Engineer: How does an antibody grip a surface that mixes tyrosines, part greasy ring and part polar hydroxyl, with lysines and aliphatic side chains? That is the problem at this site on a DUF3219 family protein from Bacillaceae.

The target is: MGSQLVLDGQSILLKSIDIKQVEGKMRISAEFNVISEKYHEITTLLYKGIFDIEIPEAEIAFRGKIIEYSTSVTNLYKSDQVGVFKVDFLEEKE

The starting Fv is: VH: QITLKESGPTLVKPTQTLTLTCTVSGFSLTSYFMHWIRQPPGKALEWLGVIDSNGIPIYNAAFMSRLTITKDNSKNQVVLTMNNMDPVDTATYYCARKEISEVGLHYWGQGTLVTVSS VL: DIQMTQSPSSLSASVGDRVTITCKASQDINTFLAWYQQKPGKAPKLLIYDASKRFTGVPDRFSGSGYGTDFTFTISSLQPEDIATYFCQQEYDLPLTFGQGTKLEIK

Computed backbone of the complex, before any changes:
């Protein structure tokens, strides 16, 4: 699937996405693959935890924060590994 | 009640390996990133590395050749291992908890002074 | 790596004085900056996060401001218990980096 998730202007190609509204706030559950060579870049990006989030295909933009984060592979520093990242975002209203 | 406590040897000889344990309570290591940071006497703090909620570490490039950070979620422990210690590594070593969505390190351990000398 | 340059390195002031400490980042770090207080033999204590927000329980005489590369920490009316070293820390990118500290003394 070719959907893009953009975090502070940096694009991630999504494996899947679930978009909901919960109590008037946007909630995004995103799943994407990360190869070993990209692990450091992605984890450094995710470290910030708060982003201007865009999903261009759905014309969605909001400021939000990570509320849940997991991966399916624990040793992504080994070459030739592919991890599946699951990240949930919740819209931050002032 | 959130607490973090560093434990391990306070005196290490040059070339030896240092192992420090950060024992946490009041929260789950599966939900937070954990940092190791040190402070040489009279000097600025130096970041050593962080381990994410899934046990994947990111290291400061200056130390990565001799640094390992691991954790055991069931024991509430984060472990720092640093090989080939040298007197310049004398410092107070801290663990600290990263808030997932907020800037600033809100919770620190009390620190443990490690002296490296013959 | 993002370098944090803090000024001044030491400062002497009287009780009741307004104290200002500055921190400059080598690149734009938005508001990803924190200020800490550290007393001898103790762990750092978070005072200001997100450049300008006071952490829980921090007296309102402590404040922070700034965006991008230039940040300011202010004690509006210095108290005797404020004797400590103060330092900034960026959290925009890894490695985390810290200012060298400002040692604050009472005249």
């Amino acid at each position: 699937m070719g959907s893009q998730l953009v975090l502070d202007g940096q694009s991630i190609l999504l494996k899947s996405i679930d978009i909901k509204q919960v109590e008037g706030k946007m909630r995004i559950s995103a799943e994407f693959n990360v190869i070993s060579e990209k692990y450091h870049e992605i984890t450094t990006l995710l470290y910030k935890g708060i982003f201007d989030i865009e999903i261009p295909e759905a014309e969605i933009a909001f400021r939000g924060k990570i509320i849940e984060y997991s991966t399916s592979v624990t040793n992504l520093y080994k070459s030739d590994q592919v991890g599946v990242f699951k990240v949930d975002f919740l819209e931050e209203k002032e | 009640q959130i607490t973090l406590k560093e434990s391990g040897p306070t005196l290490v000889k040059p070339t030896q390996t240092l192992t420090l344990t950060c024992t946490v309570s009041g929260f789950s290591l599966t939900s937070y990133f954990m940092h190791w940071i040190r402070q040489p006497p009279g000097k600025a703090l130096e970041w050593l590395g962080v381990i994410d909620s899934n046990g994947i570490p990111i290291y400061n490039a200056a130390f990565m050749s001799r640094l390992t950070i691991t954790k055991d979620n069931s024991k509430n422990q984060v472990v720092l291992t640093m090989n080939n210690m040298d007197p310049v590594d004398t410092a107070t070593y801290y663990c600290a908890r990263k808030e997932i969505s907020e800037v600033g390190l809100h919770y620190w351990g009390q620190g443990t002074l490690v002296t490296v000398s013959s | 790596d993002i370098q944090m340059t803090q000024s001044p390195s030491s400062l002497s002031a009287s009780v009741g004085d307004r104290v200002t400490i500055t921190c400059k980042a080598s690149q734009d770090i938005n508001t990803f900056l924190a200020w800490y207080q550290q007393k001898p033999g103790k762990a750092p204590k978070l005072l200001i996060y997100d450049a300008s927000k006071r952490f829980t329980g921090v007296p309102d005489r402590f404040s922070g401001s700034g965006y991008g590369t230039d940040f300011t920490f202010t004690i509006s009316s210095l108290q005797p218990e404020d004797i400590a070293t103060y330092f900034c820390q960026q959290e925009y990118d890894l490695p985390l980096t810290f200012g060298q500290g400002t040692k604050l003394e009472i005249k």

Analyst: Every structure and binding effect here is computed, not measured. Numbering runs sequentially along each chain, not by an antibody scheme. Each candidate is built on and compared with the reference, the best design so far.

Engineer: What about light E to Y at position 91 with light D to V at position 93? E91 hydrogen-bonds to target Y47 and lies against it, while D93 grazes target T44.

Analyst: Predicted affinity decreases sharply, and no reliable binding arrangement emerges. A bulky ring may crowd target Y47, but the two mutations cannot be judged separately.

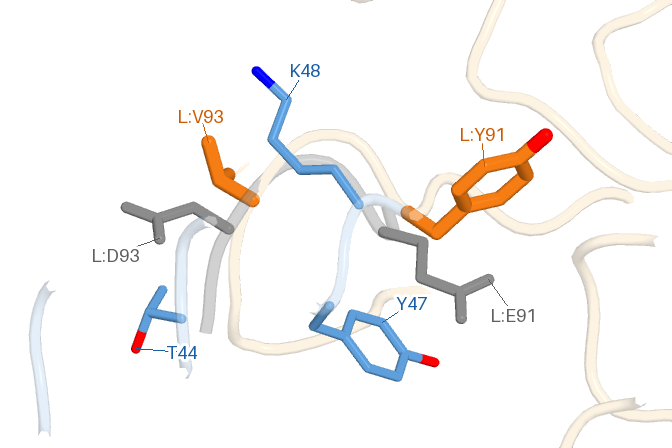
Light E to Y at position 91 and D to V at position 93, with old side chains gray, new ones orange, and target T44, Y47 and K48 blue. Each close-up shows one of several predicted models, with close polar atoms joined by dashes; only those that persist from model to model count as bonds in the text.

Engineer: And light L to I at position 94? The leucine rests against target Y47.

Analyst: It scores far below the reference, and the binder cannot be placed with confidence. Isoleucine is similarly greasy but branches closer to the backbone, so shape probably matters here.

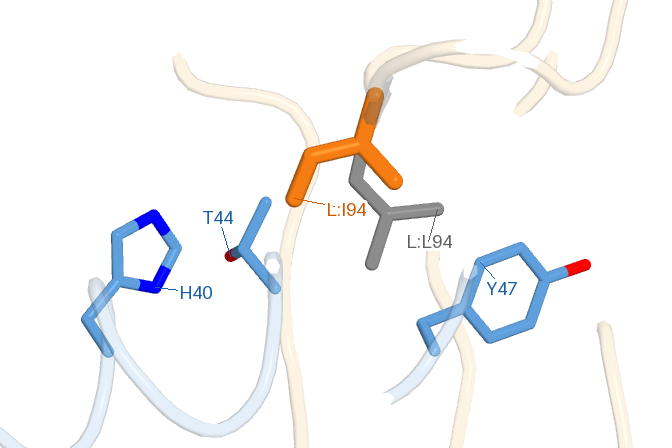
Light L to I at position 94, with target H40, T44 and Y47.

Engineer: Heavy F33 contacts target Y47 and Y69. What does F to Y at position 33 do?

Analyst: The modelled interface improves, making this the reference. The ring keeps target Y47 but leaves Y69, and light L94 gains target T44. Heavy D52 loses its hydrogen bond to target Y39, and heavy N54 loses target T71. The added hydroxyl may adjust the fit, though these contacts do not clearly explain the gain.

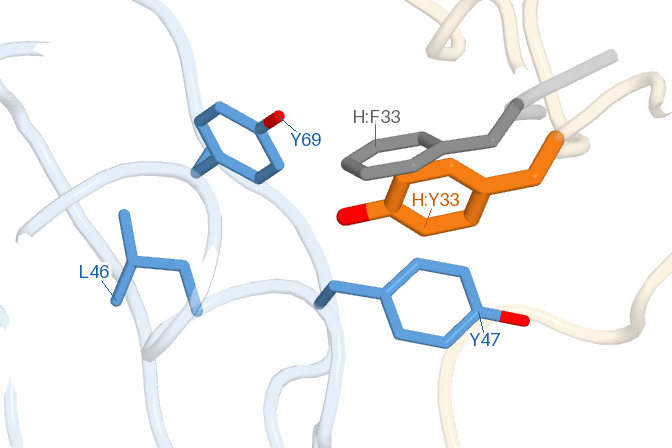
Heavy F to Y at position 33, with target L46, Y47 and Y69.

Engineer: Consider heavy K to I at position 98 with heavy L to F at position 105. K98 lies against target Y47, which L105 only brushes.

Analyst: The pair is computed to be strongly unfavorable, leaving no trustworthy pose. Lost charge or added bulk could each disturb the pocket around target Y47.

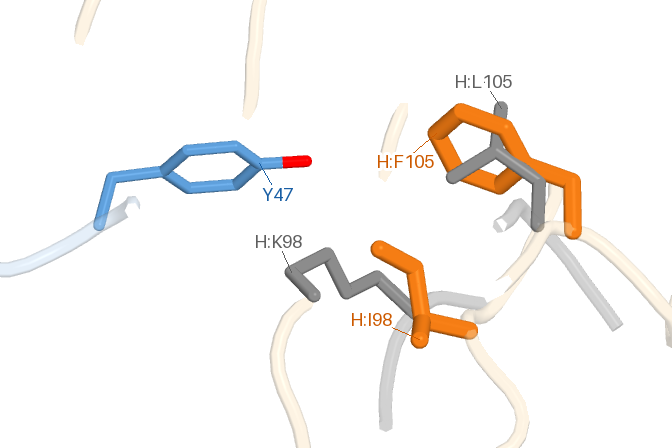
Heavy K to I at position 98 and L to F at position 105, overlaid on the reference pose beside target Y47.

Engineer: How about heavy Y to I at position 59 with heavy S to L at position 101? Y59 contacts target Y77 and makes a backbone hydrogen bond to it; S101 meets target K65.

Analyst: Predicted affinity decreases. I59 preserves both interactions, but L101 hardly reaches target K65. Despite new contacts elsewhere, heavy I56, K98 and I100 lose target L76, Y47 and I66, respectively. Leucine may be too large, although neither mutation is isolated.

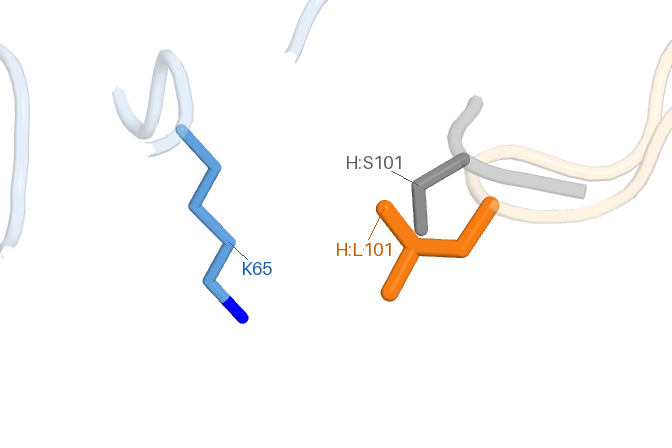
Heavy S to L at position 101 near target K65, with the old binder overlaid on the new pose.

Engineer: Heavy N54 hydrogen-bonds to the backbone of target Y69. What follows from N to W at position 54?

Analyst: That is expected to hurt. Tryptophan keeps the bond and adds packing against target Y69 and S70, so the contacts do not explain the result.

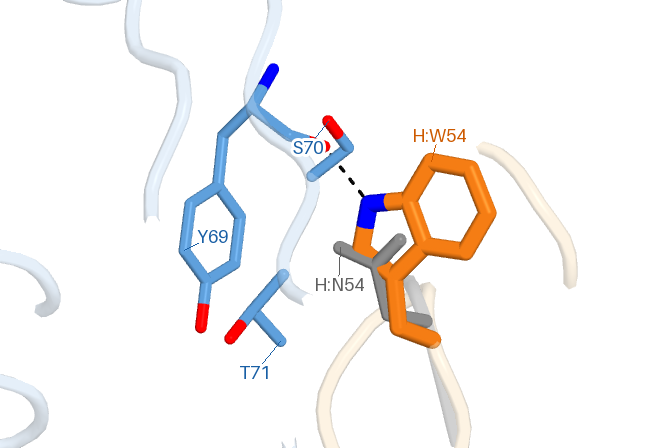
Heavy N to W at position 54, with target Y69, S70 and T71.

Engineer: What of heavy S to A at position 101 with light D to E at position 93? The serine touches target K65, and the aspartate skims target T44.

Analyst: The modelled interface deteriorates markedly. A101 contacts target G49 and K65, while E93 has no lasting partner. Heavy I56 loses target L76, and light Y92 and L96 lose target K48 and Y47, respectively. Either the missing hydroxyl or the longer acid might unsettle the loops.

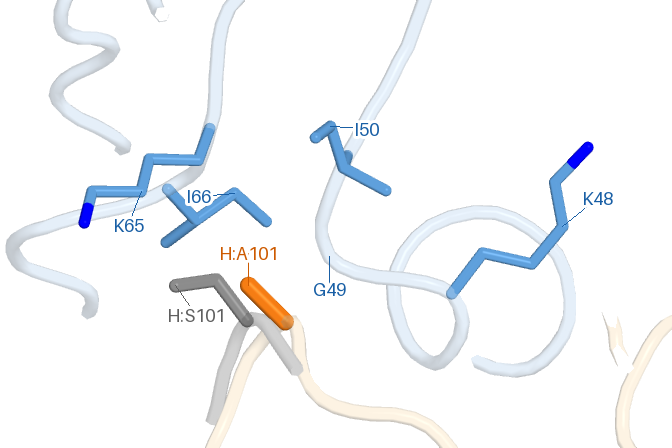
Heavy S to A at position 101, with target G49, K65 and I66 among the neighbors.

Engineer: Heavy Y33 sits against target Y47. What happens with Y to A at position 33?

Analyst: Predicted affinity decreases steeply. Alanine makes no steady contact, the binder shifts, and heavy I56, K98 and I100 lose target L76, Y47 and I66. An aromatic ring here likely braces the wider interface.

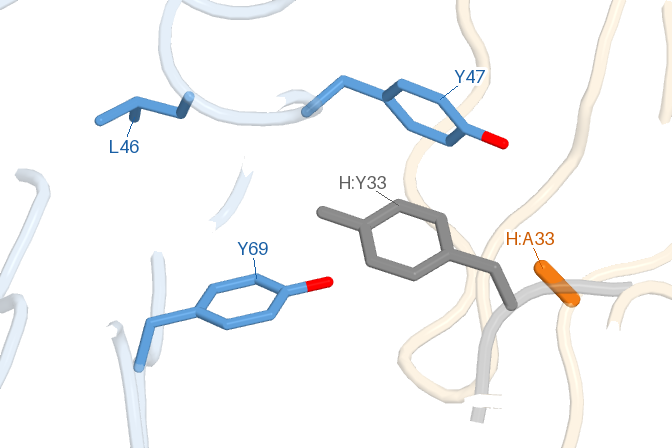
Heavy Y to A at position 33, with target L46, Y47 and Y69.

Engineer: And heavy Y to F at position 59, where tyrosine meets target Y77?

Analyst: It scores about level with the reference and is not kept. Both the packing and the backbone hydrogen bond persist, suggesting that the hydroxyl contributes little.

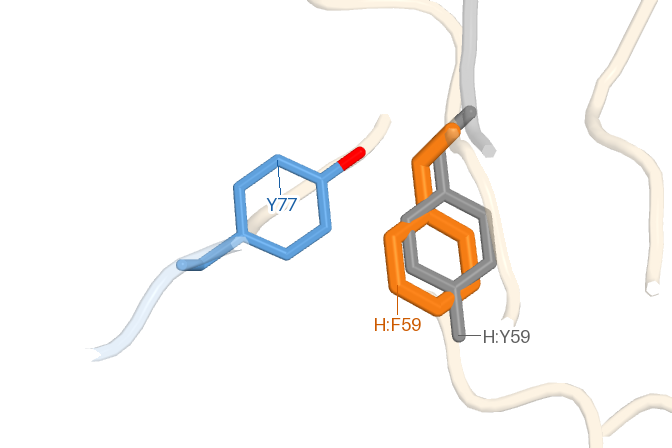
Heavy Y to F at position 59, with target Y77.

Engineer: Light N30 makes glancing contact with target R63. What about N to S at position 30?

Analyst: Predicted affinity is essentially unchanged, so the reference stays. Serine finds no stable target partner, as seems reasonable for a peripheral position.

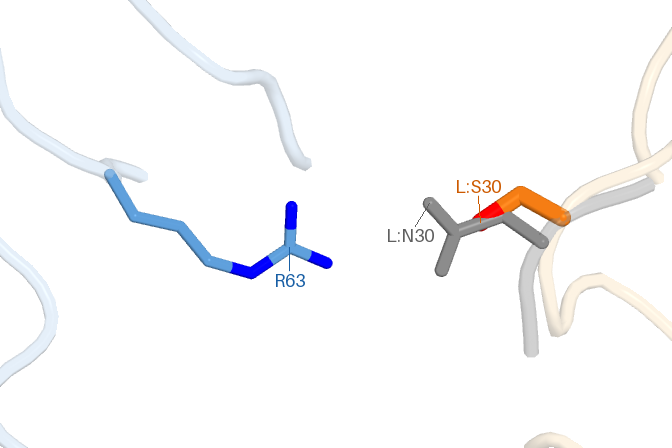
Light N to S at position 30, with target R63.

Engineer: Heavy I56 leans on target L76. How does I to T at position 56 fare?

Analyst: It is computed to be unfavorable. Threonine only grazes target T71 and T74, and light F32 loses target I50. A smaller, polar side chain is probably a poorer partner for the target leucine.

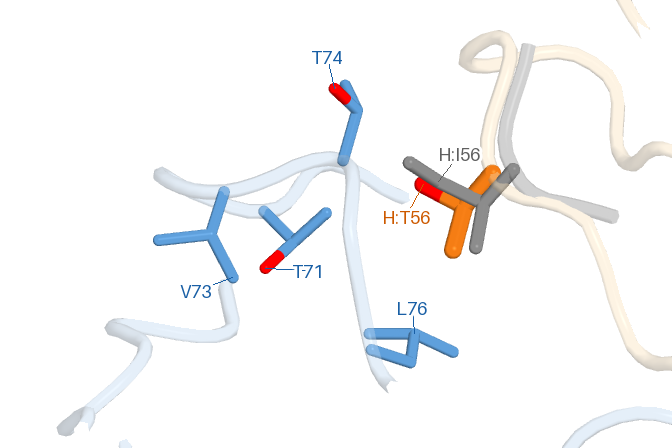
Heavy I to T at position 56, with target T71, V73, T74 and L76.

Engineer: Suppose light N to S at position 30 comes with light E to D at position 91. N30 brushes target R63, while E91 contacts and hydrogen-bonds to target Y47.

Analyst: This candidate scores above the reference, and both mutations carry forward. D91 keeps both interactions, and S30 has no steady partner. Heavy Y33 gains a hydrogen bond to target Y69, while heavy D52 and N54 settle against target Y69 and S70. Since S30 alone is neutral, the shorter acid probably supplies the benefit, perhaps by allowing a closer fit.

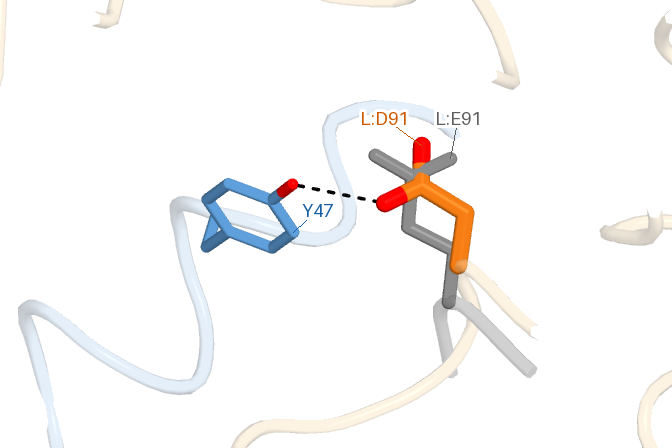
Light E to D at position 91, with target Y47.

Engineer: What about heavy K to E at position 98, where lysine flanks target Y47?

Analyst: It is expected to hurt badly, and no dependable pose results. Reversing the charge may cause repulsion with light D91, which borders the same tyrosine. A need for lysine would also fit the candidate carrying isoleucine here.

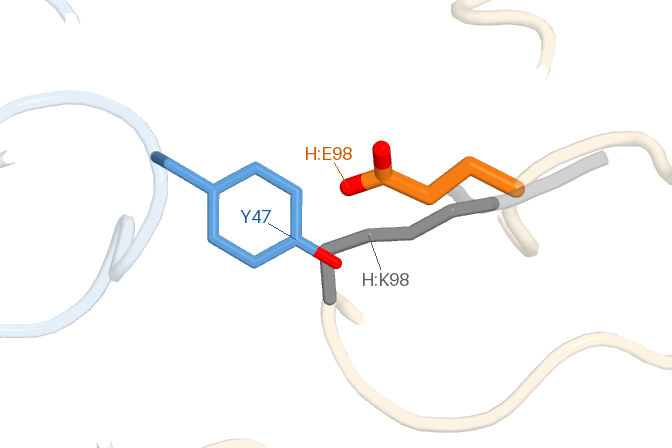
Heavy K to E at position 98, overlaid on the reference pose beside target Y47.

Engineer: Heavy S53 scarcely reaches target Y69. What does S to Q at position 53 do?

Analyst: Predicted affinity increases, and this becomes the reference. Glutamine lies against target Y69, although heavy N54 loses target S70. The longer side chain plausibly spans a gap that serine leaves open.

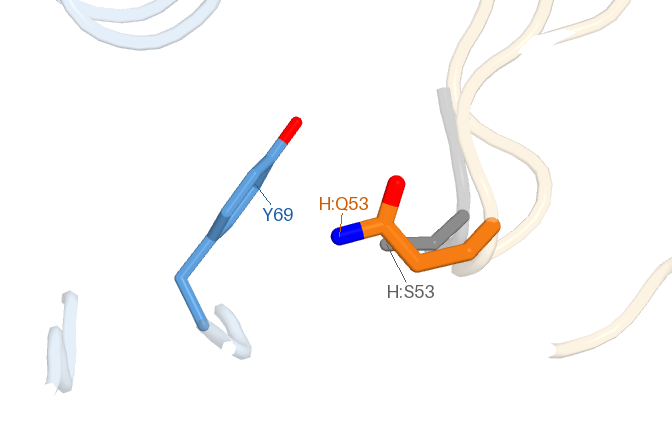
Heavy S to Q at position 53, with target Y69.

Engineer: Light F32 covers target K48 and I50. And F to E at position 32?

Analyst: The modelled interface deteriorates. Glutamate makes only faint contact with either residue. The ring's nonpolar face apparently suits the isoleucine and the lysine's carbon chain better than an opposite charge does.

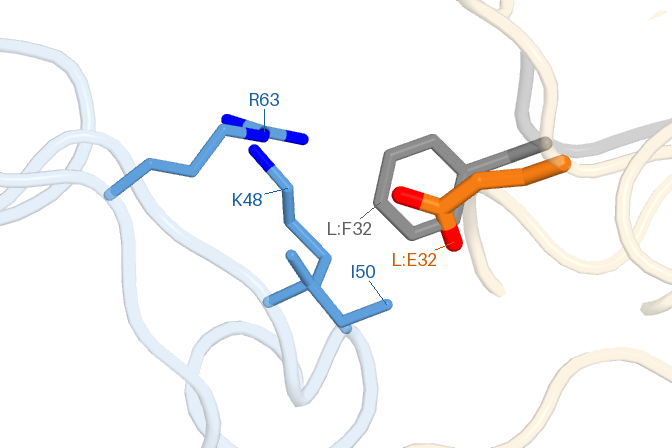
Light F to E at position 32, with target K48, I50 and R63.

Engineer: Which design ranks highest overall?

Analyst: The one carrying heavy Y33 and Q53 with light S30 and D91. It scores far above the start, and its interface is confidently predicted.

Its sequence is: VH: QITLKESGPTLVKPTQTLTLTCTVSGFSLTSYYMHWIRQPPGKALEWLGVIDQNGIPIYNAAFMSRLTITKDNSKNQVVLTMNNMDPVDTATYYCARKEISEVGLHYWGQGTLVTVSS VL: DIQMTQSPSSLSASVGDRVTITCKASQDISTFLAWYQQKPGKAPKLLIYDASKRFTGVPDRFSGSGYGTDFTFTISSLQPEDIATYFCQQDYDLPLTFGQGTKLEIK

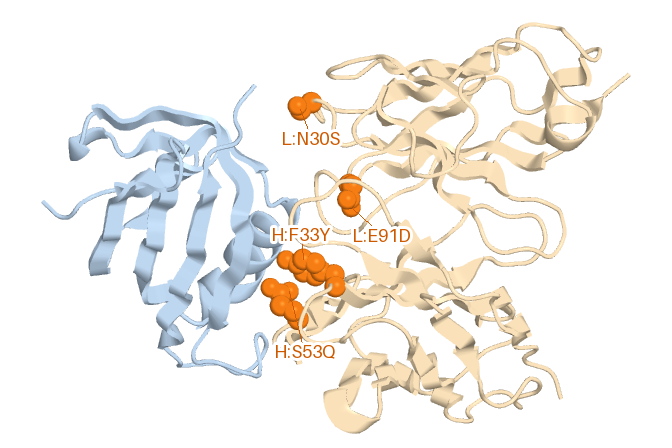
The final complex, with the target pale blue, the binder pale orange, and side chains that differ from the start as orange spheres.

Engineer: So what does this target want from a binder?

Analyst: The predictions favor a closely fitted pocket around target Y47: tyrosine at heavy 33, lysine at heavy 98, leucines at light 94 and 96, and hydrogen bonds from heavy H35 and a short acid at light 91. Target Y69 takes polar partners in heavy Y33, D52 and N54, plus the reach of glutamine at heavy 53.

Further out, they favor nonpolar side chains, with heavy I56 against target L76 and light F32 against target K48 and I50. Either tyrosine or phenylalanine serves at heavy 59. Heavy S101 hydrogen-bonds to the backbone of target G49 and I66 and looks worth keeping, though its replacements appear only in pairs.

They argue against removing the ring at heavy 33, reversing the charge at heavy 98, moving the branch at light 94, placing tryptophan at heavy 54, or making heavy 56 or light 32 polar.